# Designing a minibinder against egg-white cystatin

Target, egg-white cystatin: RKASGTTGGFKAGTYLPPPHSTTKPGFPVPMDTDNPGVRKAARFGVYQYNNSSNDLFLFKEWQINKAMVQIVRGLKYMLHVEIGRTVCEKREHSSLDSCHFQRKKKLQQMLKCYFEVWIVPWLQKAHVPVALCH

Starting binder: QSPRQMLEELNNGAVDPKSPDFTEDFKAFGKKYMPEDDYEEFAEIVGELGQFPQLRERLIEFAKDYARDMMQ

The two are predicted to dock like this:
Amino acid sequence: RKASGTTGGFKAGTYLPPPHSTTKPGFPVPMDTDNPGVRKAARFGVYQYNNSSNDLFLFKEWQINKAMVQIVRGLKYMLHVEIGRTVCEKREHSSLDSCHFQRKKKLQQMLKCYFEVWIVPWLQKAHVPVALCH
Amino acid sequence: QSPRQMLEELNNGAVDPKSPDFTEDFKAFGKKYMPEDDYEEFAEIVGELGQFPQLRERLIEFAKDYARDMMQ
């Protein structure tokens, strides 16, 4: 059993409830947008967008513009991400890594998104409580 | 190495958040207690976030949360 877009440590398809920790959140800090953890978190945001979208095609992260991370019970990522429509149809269940962006102007669409992604790495859990795209 | 022992050592100050060697000491601590898959991700997280001194105590709490979850 392998999760699409997940490398090592994570299991696909697990829905996580909100955090129940009594530990106070740490102070948010900025992270480089090319950080591997940031890139993984952005992909989870994209999965959430695609799961709730009515579009025919899958969207994929185009550019991560800003990333903040906060230590909670796990890690909470707060991301500003631009996502773009790809050539992969949603119903085909293609891996996003193999999906190229639309090149025909009539099919191109970019969205500016804000994602909050909560990850508990050792429990193989990821949750996207906030995915706001426009 | 047991998760209970890991938690006990963390509670007893096995990793000093004020040490100039915090990141390397914490990685070595994690290697002692964690399976390889968990350790690889832990080491990445500590390497990225341990450079912020204000987060080091929270990173120790992060490891305590890990240990508590592994006990269940």

All structures and changes in binding here are computed predictions, not measurements.

## Round 1: p.Asp69Arg

Problem: Binder Asp69, in helix 4, forms a salt bridge with target Arg73, hydrogen-bonds to target Trp122, and lies against that ring and target Leu123. With p.Asp69Arg, is predicted binding tightened or loosened?

Solution: Greatly loosened, by the look of it, so the starting binder remains the working design. No reliable complex emerges. The charge reversal probably turns attraction to target Arg73 into repulsion.

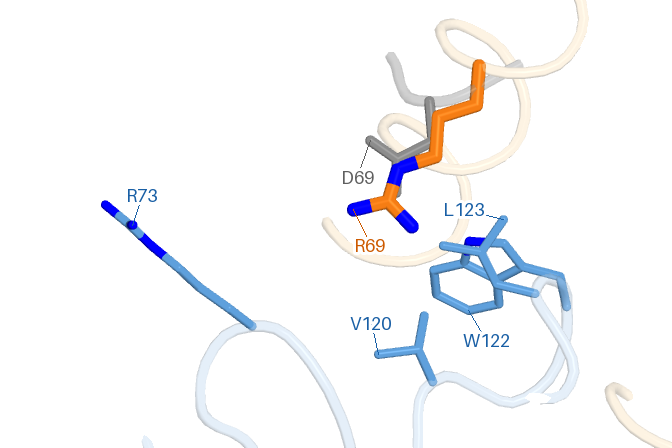
Replacement p.Asp69Arg, with the old side chain gray, the new one orange, and target Arg73, Trp122 and Leu123 blue. These views use one predicted model apiece and draw its polar contacts as dashes; some don't hold up in repeat predictions, and the text doesn't count them.

## Round 2: p.Arg58Ser

Problem: Binder Arg58, in helix 4, touches target Thr23, Lys24, Gly26 and Ile71, hydrogen-bonding to the Lys24 backbone. Is p.Arg58Ser predicted to strengthen or weaken binding?

Solution: Predicted to strengthen it greatly; this becomes the working design. Serine keeps only the target Ile71 contact, and binder Glu48 loses its hydrogen bond to target Asn35. Accommodating a long, charged side chain here may cost more than its contacts repay.

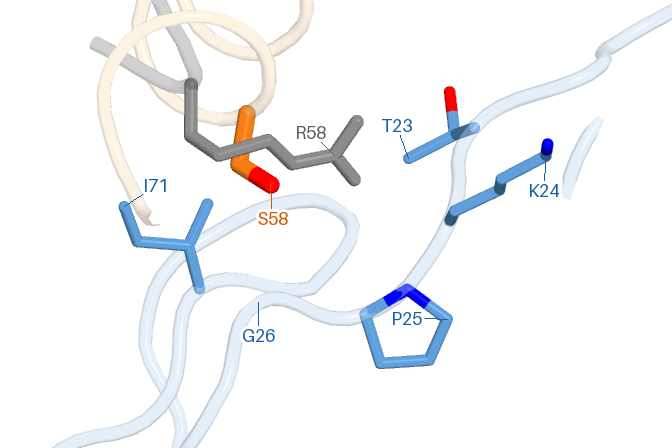
Replacement p.Arg58Ser beside target Thr23, Lys24, Gly26 and Ile71.

## Round 3: p.Lys32Pro + p.Glu48Ala + p.Glu61Asn + p.Phe62Tyr

Problem: In the binder, Lys32 (helix 2) has no lasting target contact, and Glu48 (helix 3) touches target Met31. In helix 4, Glu61 grazes target Thr23, while Phe62 meets target Ile71, Gly74, Leu75 and Trp122. What's the verdict on these replacements?

Solution: Favourable: predicted binding improves, and all four carry forward. Binder Tyr62 keeps the ring's contacts, Pro32 and Asn61 behave like their predecessors, and Ala48 grazes target Met31 and Asn35. Binder Glu44 gains a hydrogen bond to target Asn35, while binder Leu55 leaves target Ile71. No single replacement can take the credit.

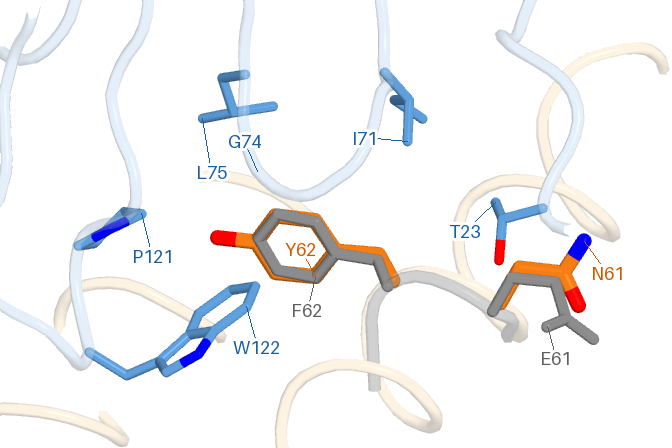
Replacements p.Phe62Tyr + p.Glu61Asn with target Thr23, Ile71, Leu75 and Trp122.

## Round 4: p.Arg68Gln

Problem: Binder Arg68, in helix 4, only brushes target Thr23. Should I prioritize p.Arg68Gln when choosing which binders to make?

Solution: No, deprioritize it; predicted binding falls sharply. Glutamine finds no stable partner and the binder shifts, losing its Glu44 hydrogen bond to target Asn35 and its Asp69 contact with target Leu123. Arginine's faint contact does not explain so large an effect.

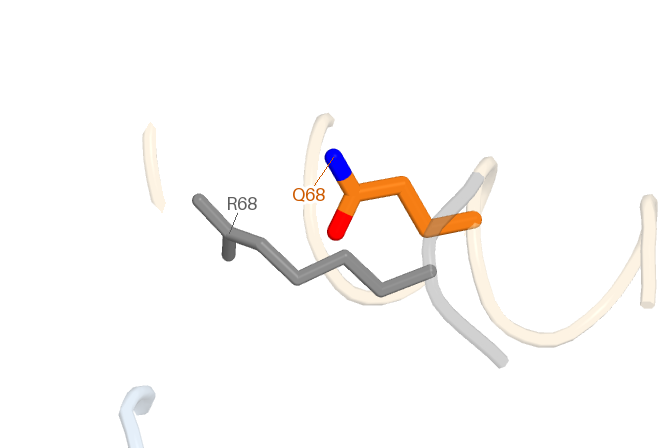
Replacement p.Arg68Gln, with no target residue near enough to draw.

## Round 5: p.Asp38Ser + p.Glu44Asp + p.Leu49Phe + p.Tyr62Phe

Problem: In binder helix 3, Asp38 grazes target Trp122, Glu44 hydrogen-bonds to target Asn35, and Leu49 touches target Met31, Val69 and Ile71. Binder Tyr62 meets target Ile71, Gly74, Leu75 and Trp122. Do these replacements tighten or loosen modelled binding?

Solution: They appear to loosen it and are dropped. Binder Ser38 and Asp44 lack steady contacts, Phe62 keeps the ring's partners, and Phe49 trades target Met31 for Val29 and Gln70. Packing around binder Phe52 and Leu55 rearranges, and binder Glu41 loses its salt bridge to target Lys40. The lost polar links may contribute.

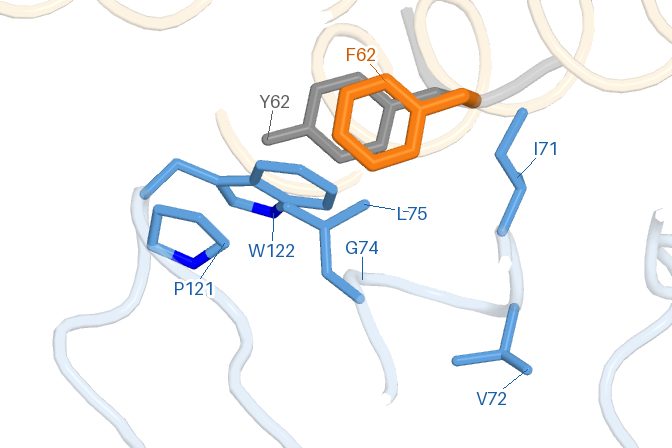
Replacement p.Tyr62Phe among target Ile71, Gly74, Leu75 and Trp122.

## Round 6: p.Tyr66Pro

Problem: Binder Tyr66, in helix 4, rests against target Trp122. Is p.Tyr66Pro predicted to strengthen or weaken binding?

Solution: Predicted to weaken it severely, so it is discarded. The binder cannot be placed with confidence. Proline removes the aromatic ring and, lacking a backbone amide hydrogen, probably disrupts the helix.

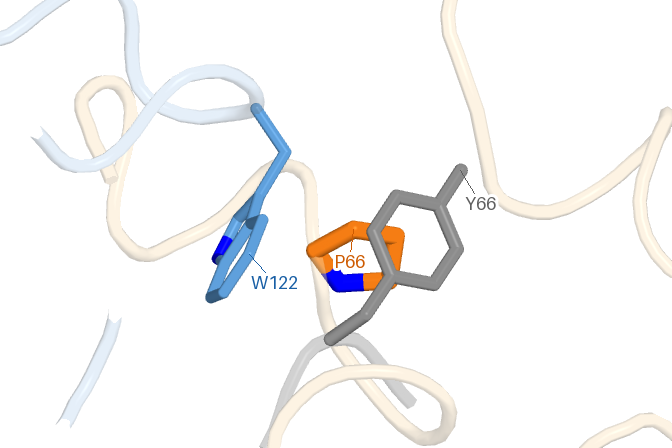
Replacement p.Tyr66Pro, overlaid on the earlier pose beside target Trp122.

## Round 7: p.Glu41Ile + p.Ile45Val + p.Tyr62Leu + p.Asp65Ile

Problem: In binder helix 3, Glu41 pairs with target Lys40 and touches target Pro121, while Ile45 meets target Leu75. In helix 4, Tyr62 contacts target Ile71, Gly74, Leu75 and Trp122; binder Asp65 hydrogen-bonds to target Thr23 and touches target Arg73 and Trp122. What's the verdict?

Solution: Unfavourable, with much weaker predicted binding; none is kept. No dependable pose emerges. Losing two acids and shrinking two packing residues could all contribute.

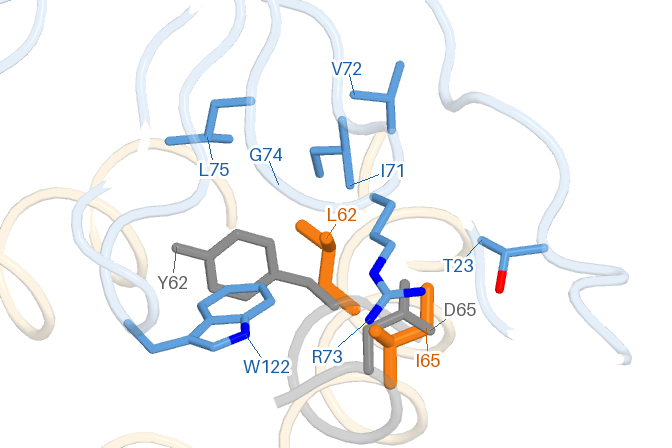
Replacements p.Tyr62Leu + p.Asp65Ile, overlaid on the earlier pose near target Ile71, Arg73 and Trp122.

## Round 8: p.Ser58Arg

Problem: Binder Ser58 touches only target Ile71. Should I prioritize p.Ser58Arg?

Solution: No; expected binding falls steeply, and serine stays. Arginine hydrogen-bonds to the target Pro25 backbone and touches target Gly26 and Ile71. As in round 2, the extra contacts seem not to offset its bulk or charge.

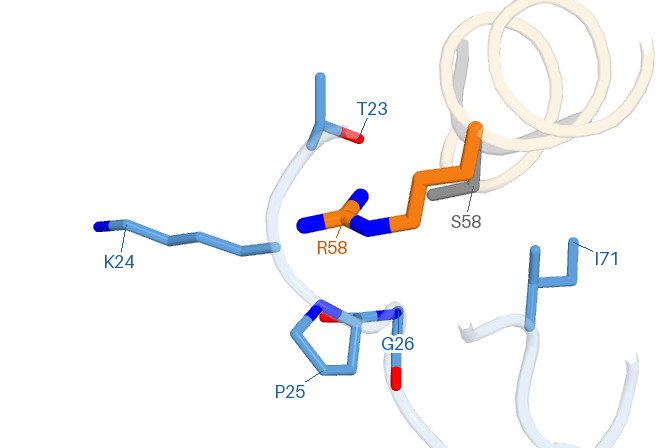
Replacement p.Ser58Arg beside target Pro25, Gly26 and Ile71.

## Round 9: p.Gly30Ile + p.Asp37Glu + p.Ser58His + p.Asp65Asn

Problem: Binder Gly30 (helix 2) and Asp37 (helix 3) lack lasting target contacts. Binder Ser58 touches target Ile71, and binder Asp65 engages target Thr23, Arg73 and Trp122. With these replacements, is computed binding tightened or loosened?

Solution: Loosened, it seems, so the working design stands. Binder Ile30 and Glu37 remain unengaged, while His58 adds target Gly26 and a hydrogen bond to the target Pro25 backbone. Binder Asn65 bonds to the target Arg73 backbone instead of Thr23, and binder Phe42 reaches target Trp122. Bulk at 58 or lost charge at 65 may outweigh these additions.

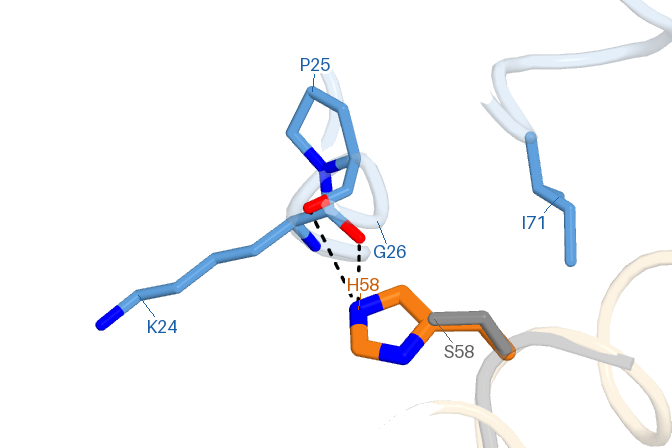
Replacement p.Ser58His near target Pro25, Gly26 and Ile71.

## Round 10: p.Asp69Met

Problem: Binder Asp69 bonds with target Arg73 and Trp122 and touches target Leu123. Is p.Asp69Met predicted to strengthen or weaken binding?

Solution: Predicted to weaken it greatly; aspartate stays. No trustworthy complex forms. Methionine is neutral, suggesting that losing aspartate's polar bonds is costly even without charge reversal.

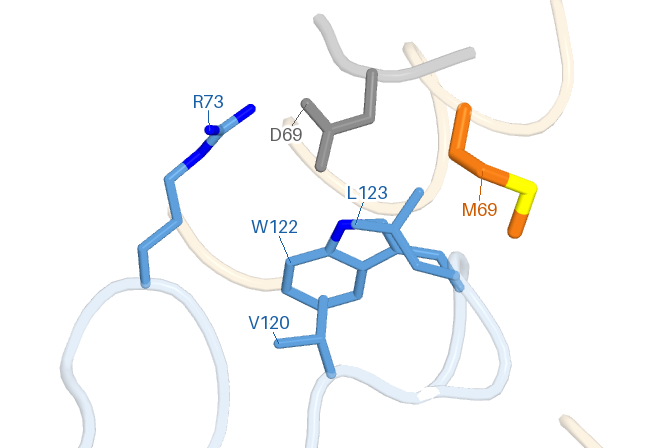
Replacement p.Asp69Met with target Arg73, Trp122 and Leu123.

## Round 11: p.Leu55Val

Problem: Binder Leu55, in helix 4, lies against target Phe27 and Val29. What's the verdict on p.Leu55Val?

Solution: Favourable: modelled binding improves, and valine joins the working design. It retains only target Phe27. A compact hydrophobic group may fit more comfortably, though the contacts alone do not explain the gain.

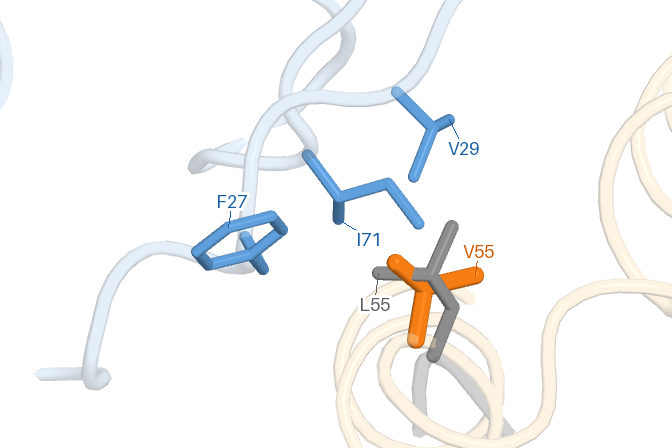
Replacement p.Leu55Val beside target Phe27, Val29 and Ile71.

## Round 12: p.Glu41Thr + p.Ala48Met + p.Ser58His + p.Leu59Val

Problem: Binder Glu41 engages target Lys40 and Pro121, and binder Ala48 skims target Met31 and Asn35. In binder helix 4, Ser58 and Leu59 both touch target Ile71. Should I prioritize this combination?

Solution: No, set it aside; predicted binding drops sharply. The binder's placement is uncertain. Removing the salt bridge and reshaping the packing around target Ile71 are plausible causes, but cannot be separated.

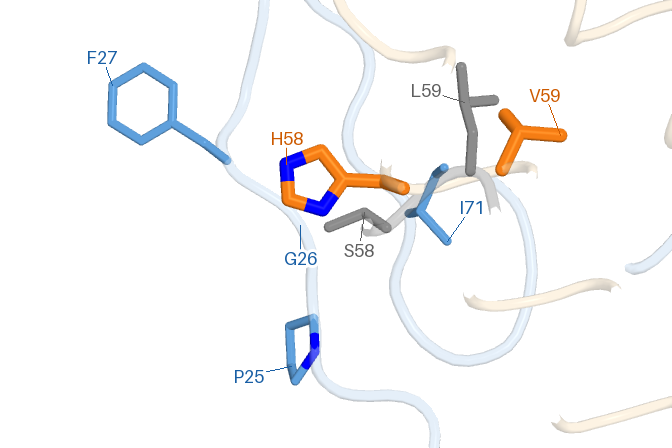
Replacements p.Ser58His + p.Leu59Val with target Pro25, Phe27 and Ile71.

## Round 13: p.Asp69Glu

Problem: Binder Asp69 pairs with target Arg73, hydrogen-bonds to target Trp122 and touches target Leu123. With p.Asp69Glu, is predicted binding tightened or loosened?

Solution: Loosened, by the look of it, so aspartate remains. Glutamate preserves the salt bridge and packing but loses the hydrogen bond. Binder Asp65 also leaves target Arg73 and bonds to target Thr23. Side-chain length apparently matters alongside charge.

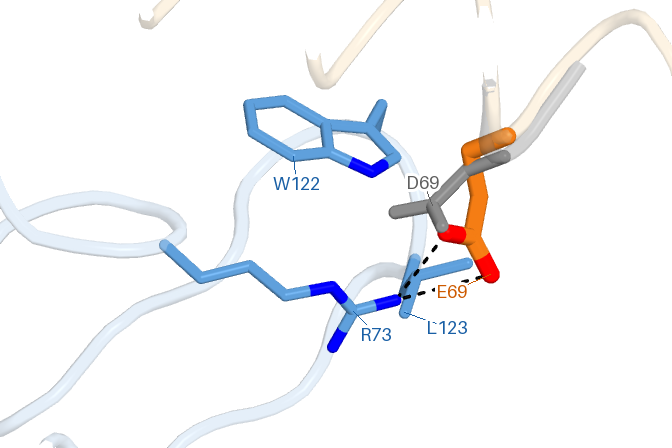
Replacement p.Asp69Glu near target Arg73, Trp122 and Leu123.

## Round 14: p.Gln54Arg

Problem: Binder Gln54, in helix 4, rests on target Phe27. Is p.Gln54Arg predicted to strengthen or weaken binding?

Solution: Neither; predicted binding stays about the same, and glutamine is retained. Arginine touches the same ring, perhaps because both side chains offer it a stretch of methylene groups.

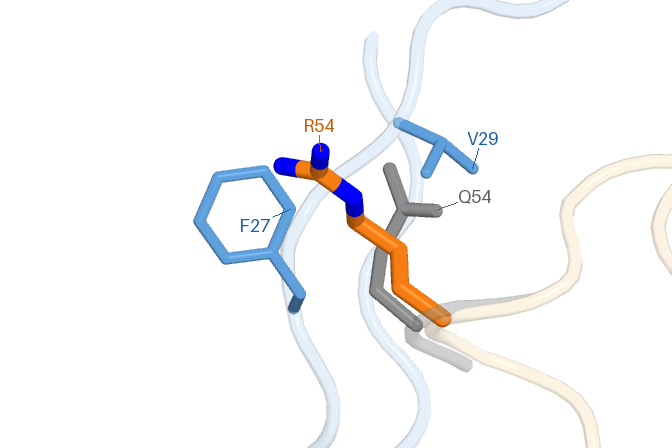
Replacement p.Gln54Arg beside target Phe27 and Val29.

## Round 15: p.Asp37Ala

Problem: Binder Asp37, in helix 3, has no regular partner on the target. What's the verdict on p.Asp37Ala?

Solution: Neutral. Computed binding is essentially unchanged, and the working design stands. Alanine also lacks a partner, so this charge probably matters little.

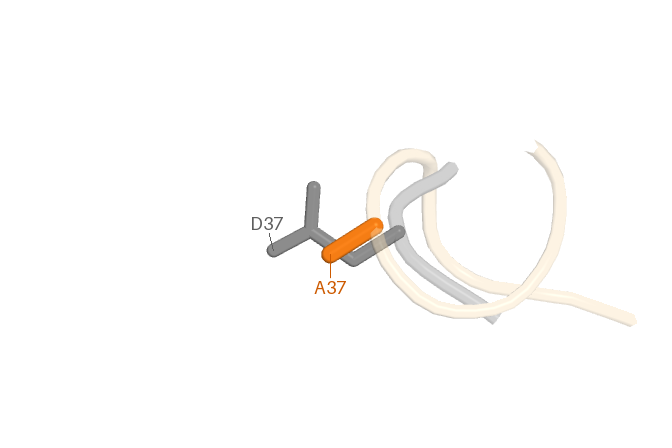
Replacement p.Asp37Ala, with no target residue close enough to show.

## Round 16: p.Pro35Ser + p.Ala48Glu + p.Val55Ala + p.Ser58Lys

Problem: Binder Pro35, in a loop, makes no steady contact. Binder Ala48 grazes target Met31 and Asn35, while binder Val55 and Ser58 touch target Phe27 and Ile71, respectively. Is this variant worth prioritizing?

Solution: No; expected binding falls greatly, and it is dropped. Binder Ser35 stays unengaged, Glu48 meets target Met31, and Lys58 touches target Ile71, which Ala55 merely brushes. The binder shifts, separating its Leu49 from target Met31 and its Asp65 from target Arg73, and breaking its Glu44 hydrogen bond. A long cation at 58 may again contribute.

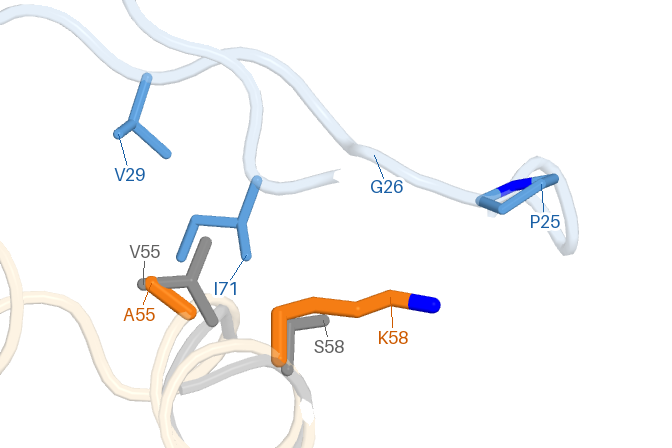
Replacements p.Ser58Lys + p.Val55Ala with target Gly26, Val29 and Ile71.

## Round 17: p.Val55Ile + p.Ser58Val + p.Tyr66Asp + p.Asp69Trp

Problem: Binder Val55, Ser58 and Tyr66 touch target Phe27, Ile71 and Trp122, respectively; binder Asp69 bonds with target Arg73 and Trp122. Is modelled binding tightened or loosened?

Solution: Much loosened, it appears; none carries forward. No convincing pose emerges. Losing binder Asp69 is a likely contributor, given the single replacements there.

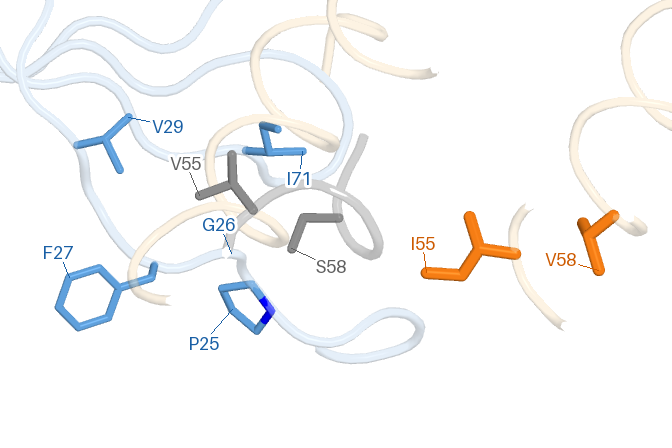
Replacements p.Ser58Val + p.Val55Ile, overlaid on the earlier pose near target Phe27, Val29 and Ile71.

## Round 18: p.Glu41Lys + p.Ser58Ala + p.Tyr62His + p.Asp65Asn

Problem: Binder Glu41 pairs with target Lys40, and binder Ser58 touches target Ile71. Binder Tyr62 meets target Ile71, Gly74, Leu75 and Trp122, while binder Asp65 contacts target Arg73 and Trp122. Is this variant predicted to strengthen or weaken binding?

Solution: Predicted to weaken it greatly, so it is discarded. Its position on the target is unresolved. Repulsion from target Lys40 and a smaller, more polar ring at 62 are possible causes.

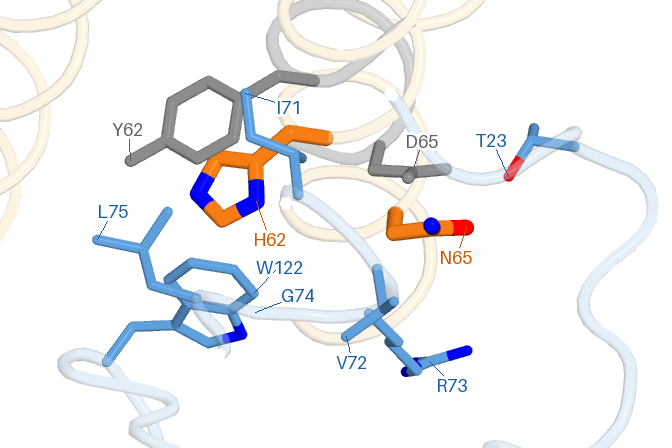
Replacements p.Tyr62His + p.Asp65Asn among target Ile71, Arg73, Leu75 and Trp122.

## Round 19: p.Glu44Ala

Problem: Binder Glu44, in helix 3, hydrogen-bonds to target Asn35. What's the verdict on p.Glu44Ala?

Solution: Neutral. Predicted binding hardly changes, and glutamate stays. Alanine loses the bond, while binder Asn61 settles against target Thr23. Either the bond contributes little or the new contact may compensate.

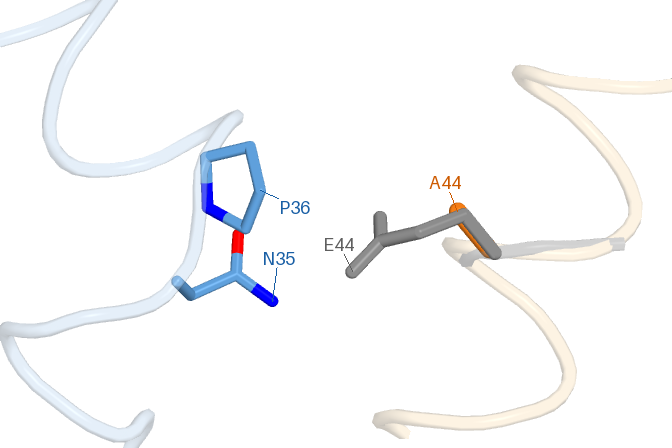
Replacement p.Glu44Ala beside target Asn35 and Pro36.

## The resulting design

The best design is the working design from round 11, predicted to bind far better than the start. It carries p.Lys32Pro + p.Glu48Ala + p.Leu55Val + p.Arg58Ser + p.Glu61Asn + p.Phe62Tyr.

Final binder: QSPRQMLEELNNGAVDPKSPDFTEDFKAFGKPYMPEDDYEEFAEIVGALGQFPQVRESLINYAKDYARDMMQ

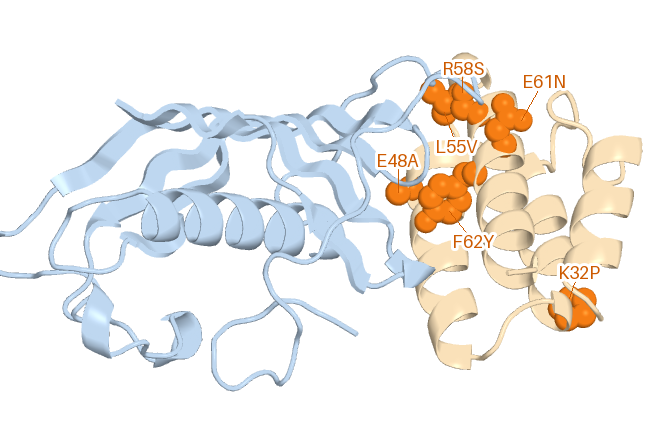
The final complex, with the target pale blue, the binder pale orange and side chains differing from the start as orange spheres.

## What this target wants

The predictions favor an interface carried by binder helices 3 and 4. The clearest preference is aspartate at binder position 69, reaching both target Arg73 and Trp122; even glutamate falls short. Aromatic rings at binder positions 62 and 66 flank target Trp122, helped by binder Met70, while hydrophobic binder residues 45, 49, 52 and 59 cover target Val29, Met31, Val69, Ile71 and Leu75. Acids at binder positions 41 and 65 also look worth keeping, although they change only in combinations.

The predictions also favor serine over arginine at binder position 58 and valine over leucine at 55, despite fewer contacts. Binder positions 37, 44 and 54 tolerate the single replacements tried. Predicted binding argues against long cations at 58, proline at 66, glutamine at 68 and giving up Asp69.